The starting design was a 65-residue minibinder directed at a DUF1311 domain-containing protein from a Paracoccaceae bacterium.

Target sequence: MKALPFILVLVSTPADAQSPLVETYRAPPDACVARAERSAELDACRSLLSDACMAGEPQGQTTTGMAMCLQAELLFWDERLNAEYRATVANLRRIDESDRAYNPEYAVREERLRDAQRAWIVFRDADCAVDHALHGGGSMRSIMAPSCLARRTFDRVKDLIHLRELMH

Starting binder sequence: ETIRELILKLAKQVLENGEGVDESSFKMFKELRRRMIESGDKQSDEDDFEYFKLFRKLERSYYFR

Predicted complex (target, then binder):
């Protein structure tokens, strides 16, 4: 089975047509995330970008506008995921280094996270492709696929933050 | 029952009730989702938006079931 590129999430971020929407509507989820002291408090933040976008854009409550707002929400969480992944890699790398002399069999944490992230990307894309295929004949197809991707990406952000919480 | 009628009925049960999703609401949502997936007809923007709001409110229960 061929692995997706390990930076697929990063490659999809620059130059997307939804980047102006992210910048316009990012303040509420940014503030929400900044207030959260633990990963469990992030659930309230998940949909704030798309909610603000659908309320604020002239066509935000049409099918096309909803799809654009959800794609912007996906980009927001995708950018966050890349940042959280990098921070988690850095933490695990430091722990691996501290074990290398006396517990080399445990100095594999960064490698295991990298493997897990690659597998997770493959899973997310395949799972949300089922949602896209299920709605192929209905108007909701363009909405439900980016909604699925945004939800799964948000959940992975929570997982990585939670993993770092366990290191304290 | 039409998709619009199901949307309105479920919105009354879930949004006006204000409390957690019961089994009746979840069963009705599963039927509504089935019809949305199997529909050959384009839904109006208004119906899509109302359905999406219901989906967002109920998806945690739907996901875990």
């Amino acid at each position: 089975m061929k692995a997706l590129p390990f930076i697929l999430v990063l490659v999809s971020t620059p130059a997307d047509a939804q980047s102006p929407l992210v910048e316009t509507y990012r303040a509420p989820p940014d503030a929400c995330v900044a207030r959260a002291e633990r990963s469990a408090e992030l659930d309230a933040c998940r949909s704030l970008l798309s909610d603000a976008c659908m309320a604020g854009e002239p066509q935000g409550q049409t099918t096309t506008g909803m799809a654009m707002c959800l794609q912007a929400e996906l980009l927001f969480w995708d950018e966050r995921l890349n940042a959280e992944y990098r921070a988690t890699v850095a933490n695990l790398r430091r722990i691996d280094e501290s074990d290398r002399a006396y517990n080399p069999e445990y100095a594999v944490r960064e490698e295991r996270l990298r493997d897990a992230q690659r597998a997770w990307i493959v899973f997310r894309d395949a799972d949300c492709a089922v949602d896209h295929a299920l709605h192929g004949g209905g108007s909701m197809r363009s909405i439900m696929a980016p909604s699925c991707l945004a939800r799964r990406t948000f959940d992975r952000v929570k997982d990585l933050i939670h993993l770092r919480e366990l290191m304290h | 029952e039409t998709i619009r009628e199901l949307i309105l009925k479920l919105a009354k049960q879930v949004l006006e009730n204000g409390e957690g999703v019961d089994e009746s609401s979840f069963k009705m949502f599963k039927e509504l989702r089935r019809r949305m997936i199997e529909s050959g007809d384009k839904q109006s923007d208004e119906d899509d938006f109302e359905y999406f709001k219901l989906f967002r409110k109920l998806e945690r229960s739907y996901y875990f079931r």

The binder rested mainly on its third helix, which laid Phe49, Tyr51, Phe52 and Phe55 against a methionine-rich face of the target. Charged binder residues flanked this patch, with Asp45 and Asp48 on one side and Arg56 and Glu59 on the other. The second helix added contacts through Arg33, Met36 and Ile37.

All structures and effects on binding reported here came from a prediction model, not from laboratory tests. Each mutant was built on and compared with the best design so far, called the reference.

The first mutant combined Ile37→Thr and Glu59→Tyr. Ile37 had packed on target Leu134 and His135, and Glu59 had formed salt bridges with target Arg46 and Arg151. Applied to this binder, the pair was predicted to be detrimental to binding. No reliable pose emerged, so the new contacts were unknown. Losing either the hydrophobic contact or the charge pairing could have been responsible.

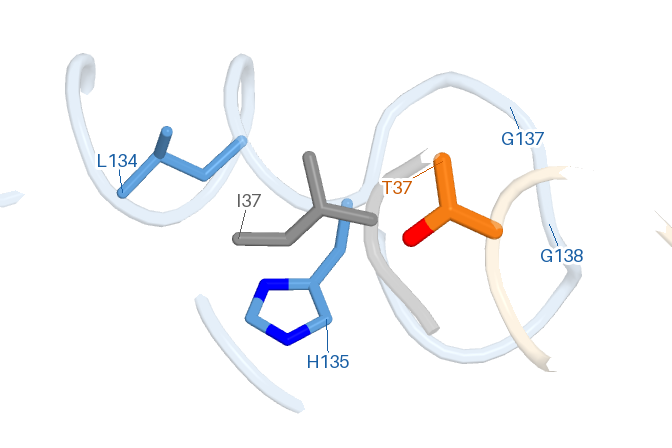
Ile37→Thr beside target Leu134, His135, Gly137 and Gly138, with the old side chain in gray, the new one in orange and target residues in blue. In every panel, a dashed line is a polar contact in that particular model; the text goes by what most predictions agree on, which may be fewer bonds.

Asp48→Leu replaced a residue that hydrogen-bonded to target Thr63 and Ser139 and lay against Met140. The predicted verdict was stabilizing for binding, and this mutant became the reference. Leu48 packed on the same target residues and also on Ile143, although some packing by binder Ile37, Phe52 and Tyr63 was lost. Burying a carboxylate strips it of water, and in this largely nonpolar spot the hydrogen bonds probably did not repay that cost.

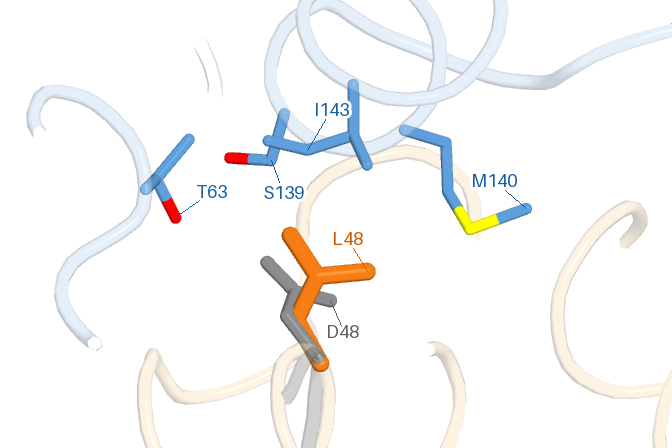
Asp48→Leu among target Thr63, Ser139, Met140 and Ile143.

Arg56→Val altered a side chain that packed on target Ser47, hydrogen-bonded to Ser50 and paired with Glu73, while lying near the like charge of Arg46. Introducing it lowered the predicted affinity. Val56 only grazed target Arg46, and binder Leu48 and Tyr51 lost packing, though Asp41 gained contacts. Valine was probably too short and nonpolar for this polar patch, and it is also a poorer helix former.

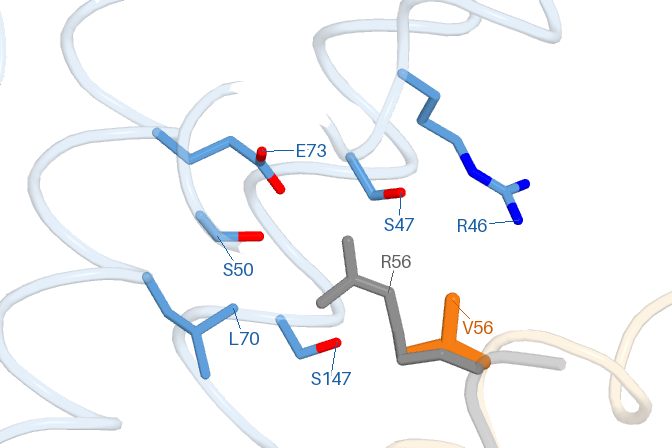
Arg56→Val near target Arg46, Ser47, Ser50 and Glu73.

Gln13→Ile, Arg33→Lys and Tyr63→Gly were made together. Of the old residues, only Arg33 had a steady contact in the reference, a salt bridge with target Asp131. The set was predicted to be beneficial for binding and was carried forward. None of the new residues touched the target consistently, but binder Arg65 gained a hydrogen bond to the backbone of target Asp127. Glycine may have freed the binder's tail to settle there, though no mutation could be credited individually.

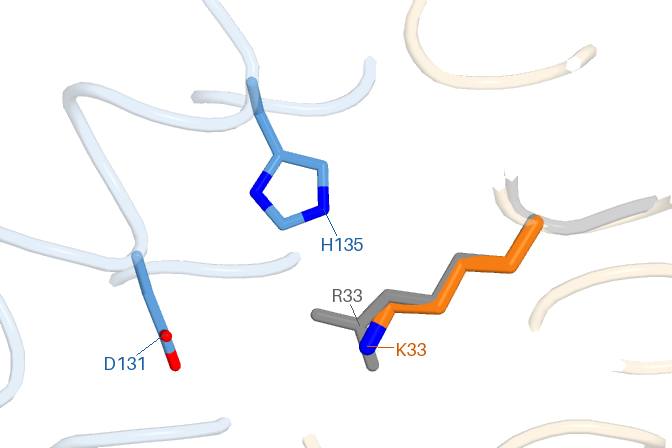
Arg33→Lys near target Asp131 and His135.

Lys27→Glu and Gln43→Ile changed two residues that had no persistent contact with the target. The model judged this mutant stabilizing for binding, and it became the reference. Glu27 made no contact, and Ile43 merely brushed target Ser139 and Met140. Elsewhere, binder Lys33 now packed on and hydrogen-bonded to target His135, and binder Gly40 formed a backbone-to-backbone hydrogen bond with target Ser139. The benefit may therefore have been indirect, arising from better seating of the second helix and the following loop.

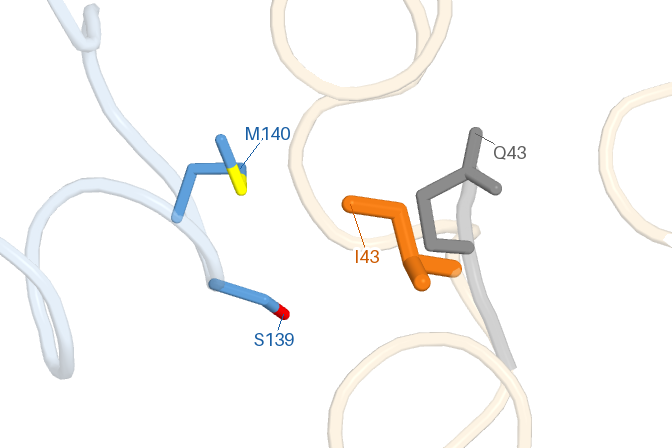
Gln43→Ile beside target Ser139 and Met140.

The next mutant carried Lys33→Arg and Glu59→Lys. Lys33 had engaged target His135, and Glu59 had paired with target Arg46 and Arg151. Introducing these mutations reduced the binder's expected affinity. Arg33 made only glancing contact with target Leu134 and His135, while Lys59 lay against the positively charged target Arg151. Exchanging attraction for repulsion was a likely cause, although the lost histidine contact may have contributed.

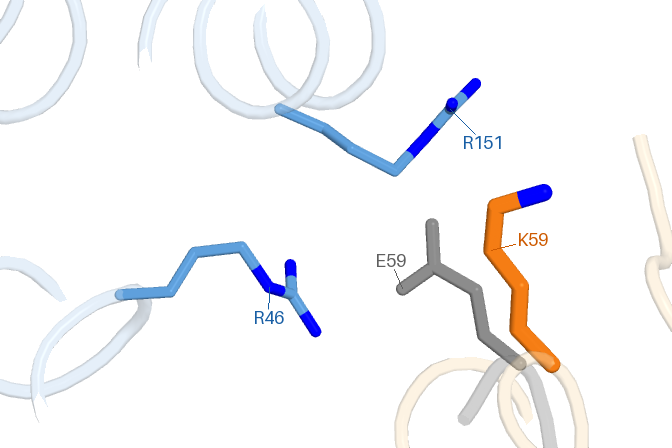
Glu59→Lys near target Arg46 and Arg151.

Arg65→Gly removed the binder's C-terminal side chain. Arg65 had formed salt bridges with target Asp127 and Asp131, hydrogen-bonded to the Asp127 backbone and packed on Asp131, despite the nearby Arg151 and Arg152. Applied alone, the mutation was predicted to be highly detrimental. Gly65 scarcely reached target Arg151, and binder Lys33 and Leu48 also lost contacts. The arginine apparently anchored the tail to the target's aspartates, an attraction that outweighed the neighboring positive charges.

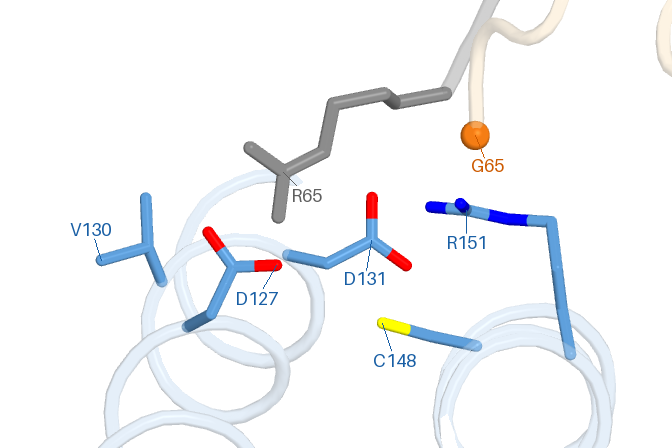
Arg65→Gly near target Asp127, Asp131 and Arg151.

Glu46→Lys was paired with Arg56→Lys. Binder Glu46 had no steady contact, whereas Arg56 bonded to target Ser50, Asp51 and Glu73 and sat close to target Arg46. The computed verdict was stabilizing, and both mutations were retained. Binder Lys46 made no contact, and Arg65 lost its backbone hydrogen bond. Lys56 kept only the salt bridge to target Asp51 but no longer approached target Arg46. Relief of that repulsion may have helped, though the two mutations were not separated.

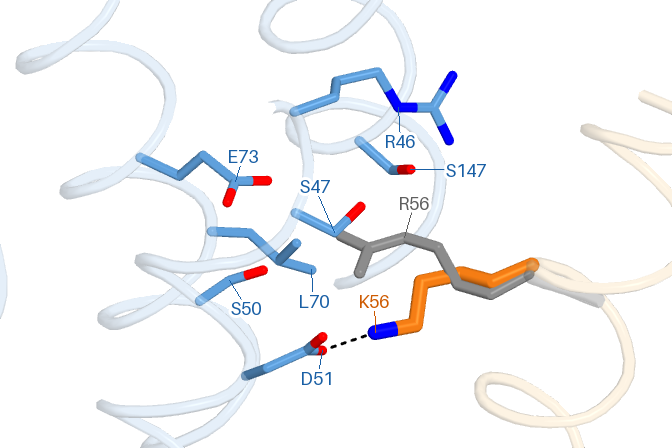
Arg56→Lys near target Arg46, Ser50, Asp51 and Glu73.

Phe49→Tyr and Phe55→Tyr each added a hydroxyl to an interface ring. Phe49 had packed on target Met54, Gln61 and Met66, and Phe55 on target Met144. Introducing the pair sharply lowered the predicted affinity. The tyrosines kept the same partners, but the hydrogen bonds from binder Lys33 and Gly40 disappeared. The ring contacts did not explain the loss, although one of the hydroxyls may have been poorly accommodated.

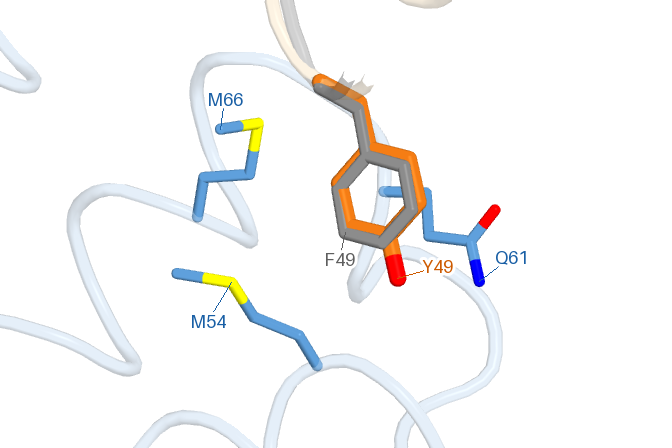
Phe49→Tyr against target Met54, Gln61 and Met66.

Phe49→Tyr and Phe55→Tyr were then combined with Ser44→Glu, at a loop position with no stable target contact. This combination was predicted to be very unfavorable for binding. Glu44 made no contact and the rings kept their partners, but the pose shifted, separating binder Lys33 from target His135 and binder Met36 from target Met140. The glutamate evidently did not compensate for the tyrosines.

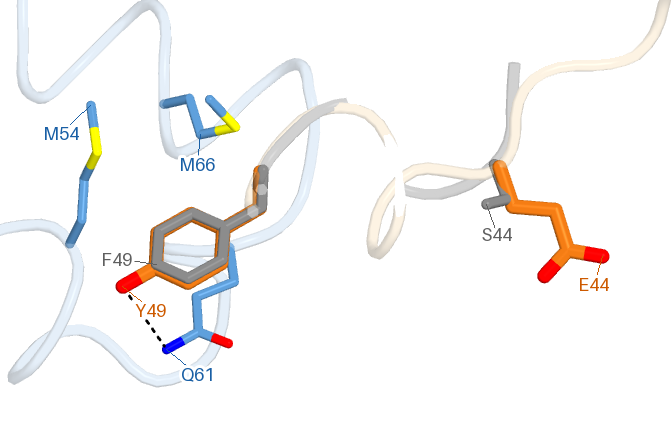
Phe49→Tyr and Ser44→Glu, with target Met54, Gln61 and Met66.

Another mutant joined Lys53→Gln to Phe55→Tyr. Lys53 had no lasting contact, and Phe55 rested on target Met144. The prediction classed it as strongly destabilizing for binding. The model could not place this binder with confidence, leaving no contacts to interpret. Tyr55 was common to all three tyrosine mutants, which suggested that a polar hydroxyl was unwelcome near target Met144.

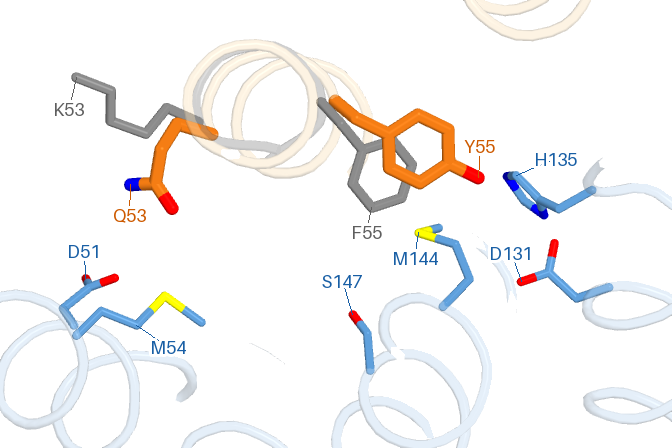
Phe55→Tyr and Lys53→Gln, with target residues including Met54, His135, Met144 and Ser147.

Phe52→Leu was tested with Arg65→Phe. Phe52 had been surrounded by target Met54, Met66, Leu70, Ile143, Met144 and Ser147, and Arg65 had paired with target Asp127 and Asp131. Introducing both decreased the modelled affinity. Leu52 reached only Met54 and Ile143 of the target, and Phe65 made no steady contact. Binder Lys56 gained contacts with target Ser47 and Ser50, while Lys33 lost its hydrogen bond. An underfilled pocket and a released tail were both plausible causes.

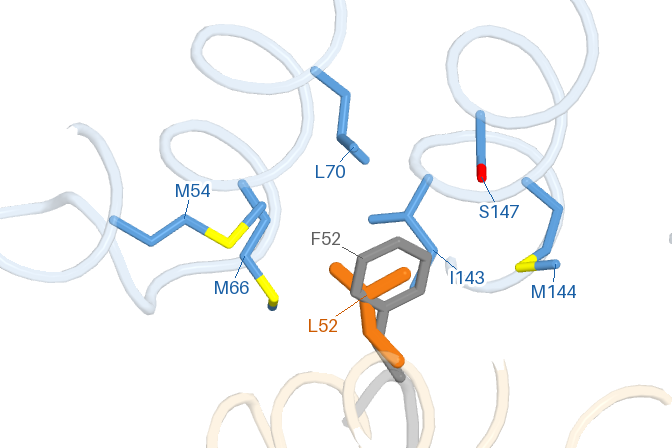
Phe52→Leu among target Met54, Met66, Leu70, Ile143, Met144 and Ser147.

Asp41→Glu, Phe49→Tyr and Arg65→Lys made up the next mutant. Asp41 had hydrogen-bonded to the backbone of target Ser139, Phe49 had lain on target Met54, Gln61 and Met66, and Arg65 had bridged the target's aspartates. Together they were predicted to be severely detrimental. Tyr49 kept its partners, but Glu41 merely packed on target Gly138, and the hydrogen bonds from binder Lys33 and Gly40 were lost. Lys65 formed no salt bridge and lay near target Arg152. Preserving charge was apparently insufficient where side-chain length or shape mattered.

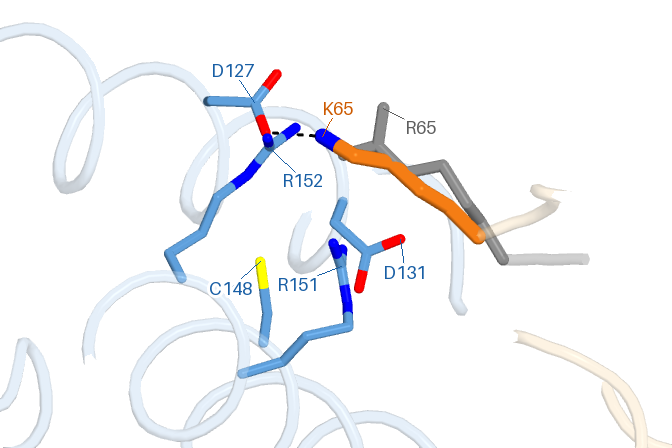
Arg65→Lys near target Asp127, Asp131, Arg151 and Arg152.

Phe49→Tyr was then made alone, at the ring contacting target Met54, Gln61 and Met66. The predicted verdict was about neutral for binding, and the reference was unchanged. Tyr49 packed on the same residues, and binder Arg60 came near target Arg46. Since this position tolerated the hydroxyl, the earlier losses in mutants containing Tyr49 more likely arose from the accompanying mutations, with Phe55→Tyr the main suspect wherever it was present.

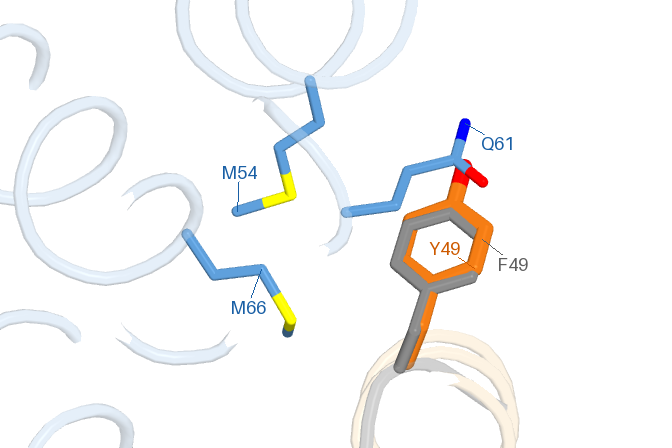
Phe49→Tyr on its own, beside target Met54, Gln61 and Met66.

Lys42→Pro changed a loop residue that did not steadily touch the target. Introducing it greatly lowered the predicted affinity. No trustworthy pose was obtained, so contacts offered no explanation. Proline restricts the backbone and lacks an amide hydrogen, and it may have distorted the loop that presented binder Gly40 and Asp41 to target Ser139.

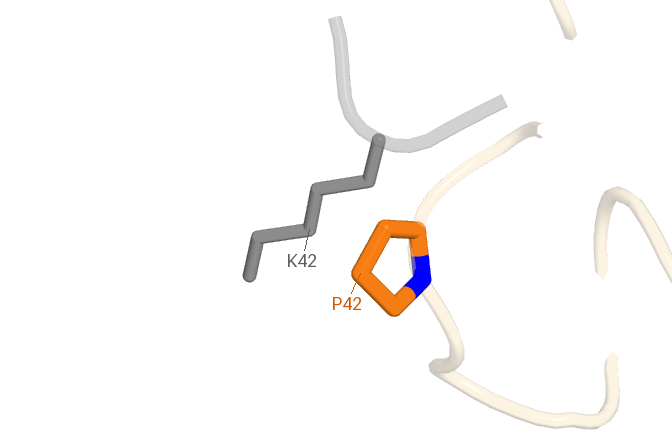
Lys42→Pro, with the mutant overlaid on the reference pose and no target residue near enough to be drawn.

Phe55→Leu and Glu59→Ile altered neighboring turns of the third helix. Phe55 had packed on target Met144, and Glu59 had paired with target Arg46 and Arg151. Applied to this binder, they were expected to be strongly detrimental. Leu55 still met target Met144, whereas Ile59 formed no salt bridges and hardly touched target Arg151. The lost charge pairing fitted the other results at position 59, although the smaller side chain at 55 may also have mattered.

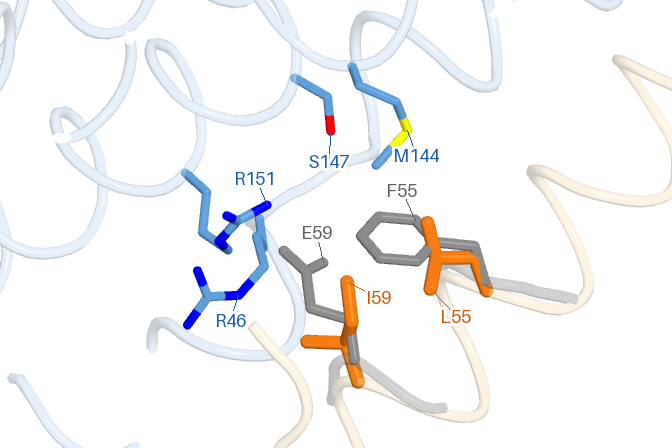
Glu59→Ile and Phe55→Leu, with target Arg46, Met144, Ser147 and Arg151.

Asp45→Thr was combined with Arg65→Gln. Asp45 had packed on target Thr62 and hydrogen-bonded to the side chain and backbone of Thr63, while Arg65 had paired with target Asp127 and Asp131. The computed verdict was markedly destabilizing. Thr45 retained only the packing, Gln65 just brushed target Asp131, and binder Lys33 and Gly40 lost their hydrogen bonds. Neutral polar groups seemed unable to reproduce the charged interactions, though each mutation's share was unknown.

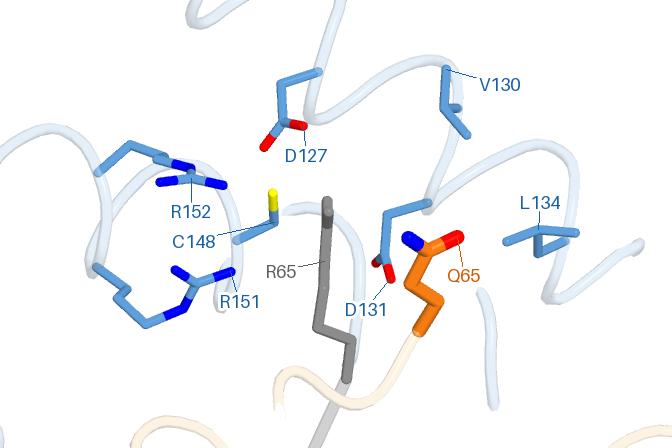
Arg65→Gln near target Asp127, Asp131, Arg151 and Arg152.

Leu48→Asp restored the starting residue where leucine packed on target Thr63, Met66, Ser139 and Ile143. Introducing it cut the predicted affinity steeply. Asp48 regained its hydrogen bonds to target Thr63 and Ser139 and lay against Met140 and Ile143. Binder Lys33 and Gly40 lost their contacts, while Arg60 approached target Arg46 and Ser47. This reversal supported the inference that hydrophobic packing was worth more here than hydrogen bonds from a buried charge.

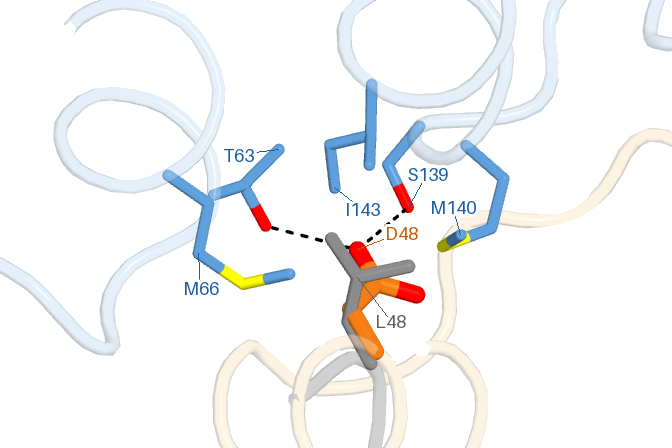
Leu48→Asp among target Thr63, Met66, Ser139, Met140 and Ile143.

Ile43→Met was made with Asp45→Thr. Ile43 had lightly touched target Ser139 and Met140, and Asp45 had engaged target Thr62 and Thr63. The pair was predicted to be highly detrimental to binding. Met43 packed on target Ser139, and binder Asp41 and Arg65 gained contacts, but Gly40 lost its backbone hydrogen bond. Thr45 again failed to bond to target Thr63. That recurring loss pointed to a role for Asp45, although it was never mutated alone.

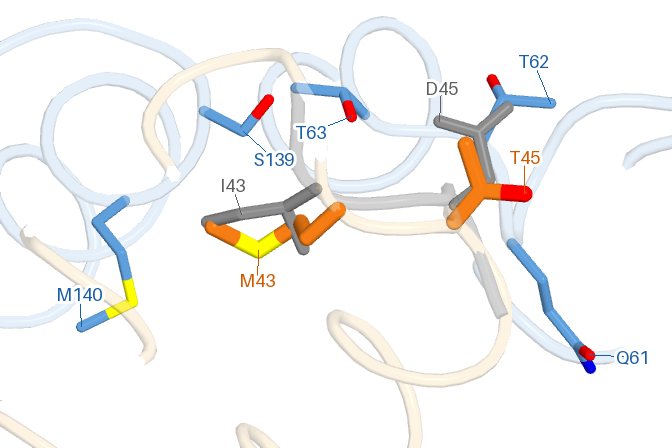
Asp45→Thr and Ile43→Met, with target Thr62, Thr63, Ser139 and Met140.

The best design overall was the reference established by Glu46→Lys and Arg56→Lys, which also carried Gln13→Ile, Lys27→Glu, Arg33→Lys, Gln43→Ile, Asp48→Leu and Tyr63→Gly. It was predicted to bind far better than the starting design, with a confidently modelled interface.

Final binder sequence: ETIRELILKLAKIVLENGEGVDESSFEMFKELKRRMIESGDKISDKDLFEYFKLFKKLERSYGFR

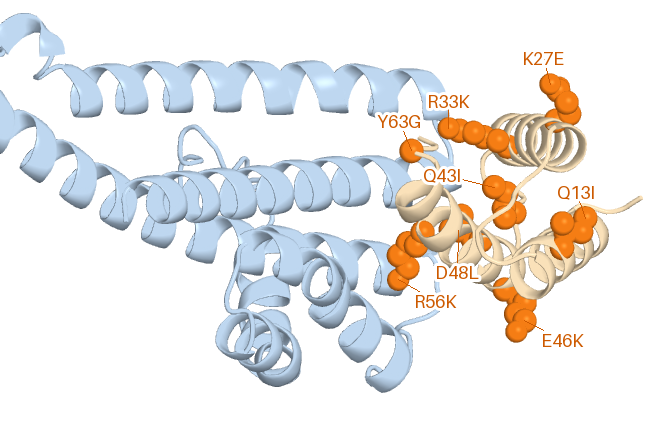
The final complex, with the target in pale blue, the binder in pale orange and side chains differing from the start as orange spheres.

Overall, the predictions favored a hydrophobic center on the binder's third helix. Leucine was preferred to aspartate at position 48, against target Thr63, Met66, Ser139 and Ile143. Position 49 accepted phenylalanine or tyrosine. Phenylalanine appeared best suited to the methionine-lined pocket at 52 and to the contact with target Met144 at 55, although both were mutated only alongside other residues.

Around this center, the predictions favored specific polar partners. The clearest was binder Arg65 against target Asp127 and Asp131, as every mutant that replaced it fared worse. Evidence from combined mutations supported Asp45 against target Thr63, Glu59 against target Arg46 and Arg151, and a long positive side chain at 56, with lysine reaching target Asp51. Contacts from binder Lys33 to target His135, and from the Gly40–Asp41 loop to target Ser139, completed the interface and were often lost in poorer mutants. The predictions argued against a buried charge at 48, proline at 42, valine at 56 and, less directly, tyrosine at 55 or removal of the negative charge at 45 or 59.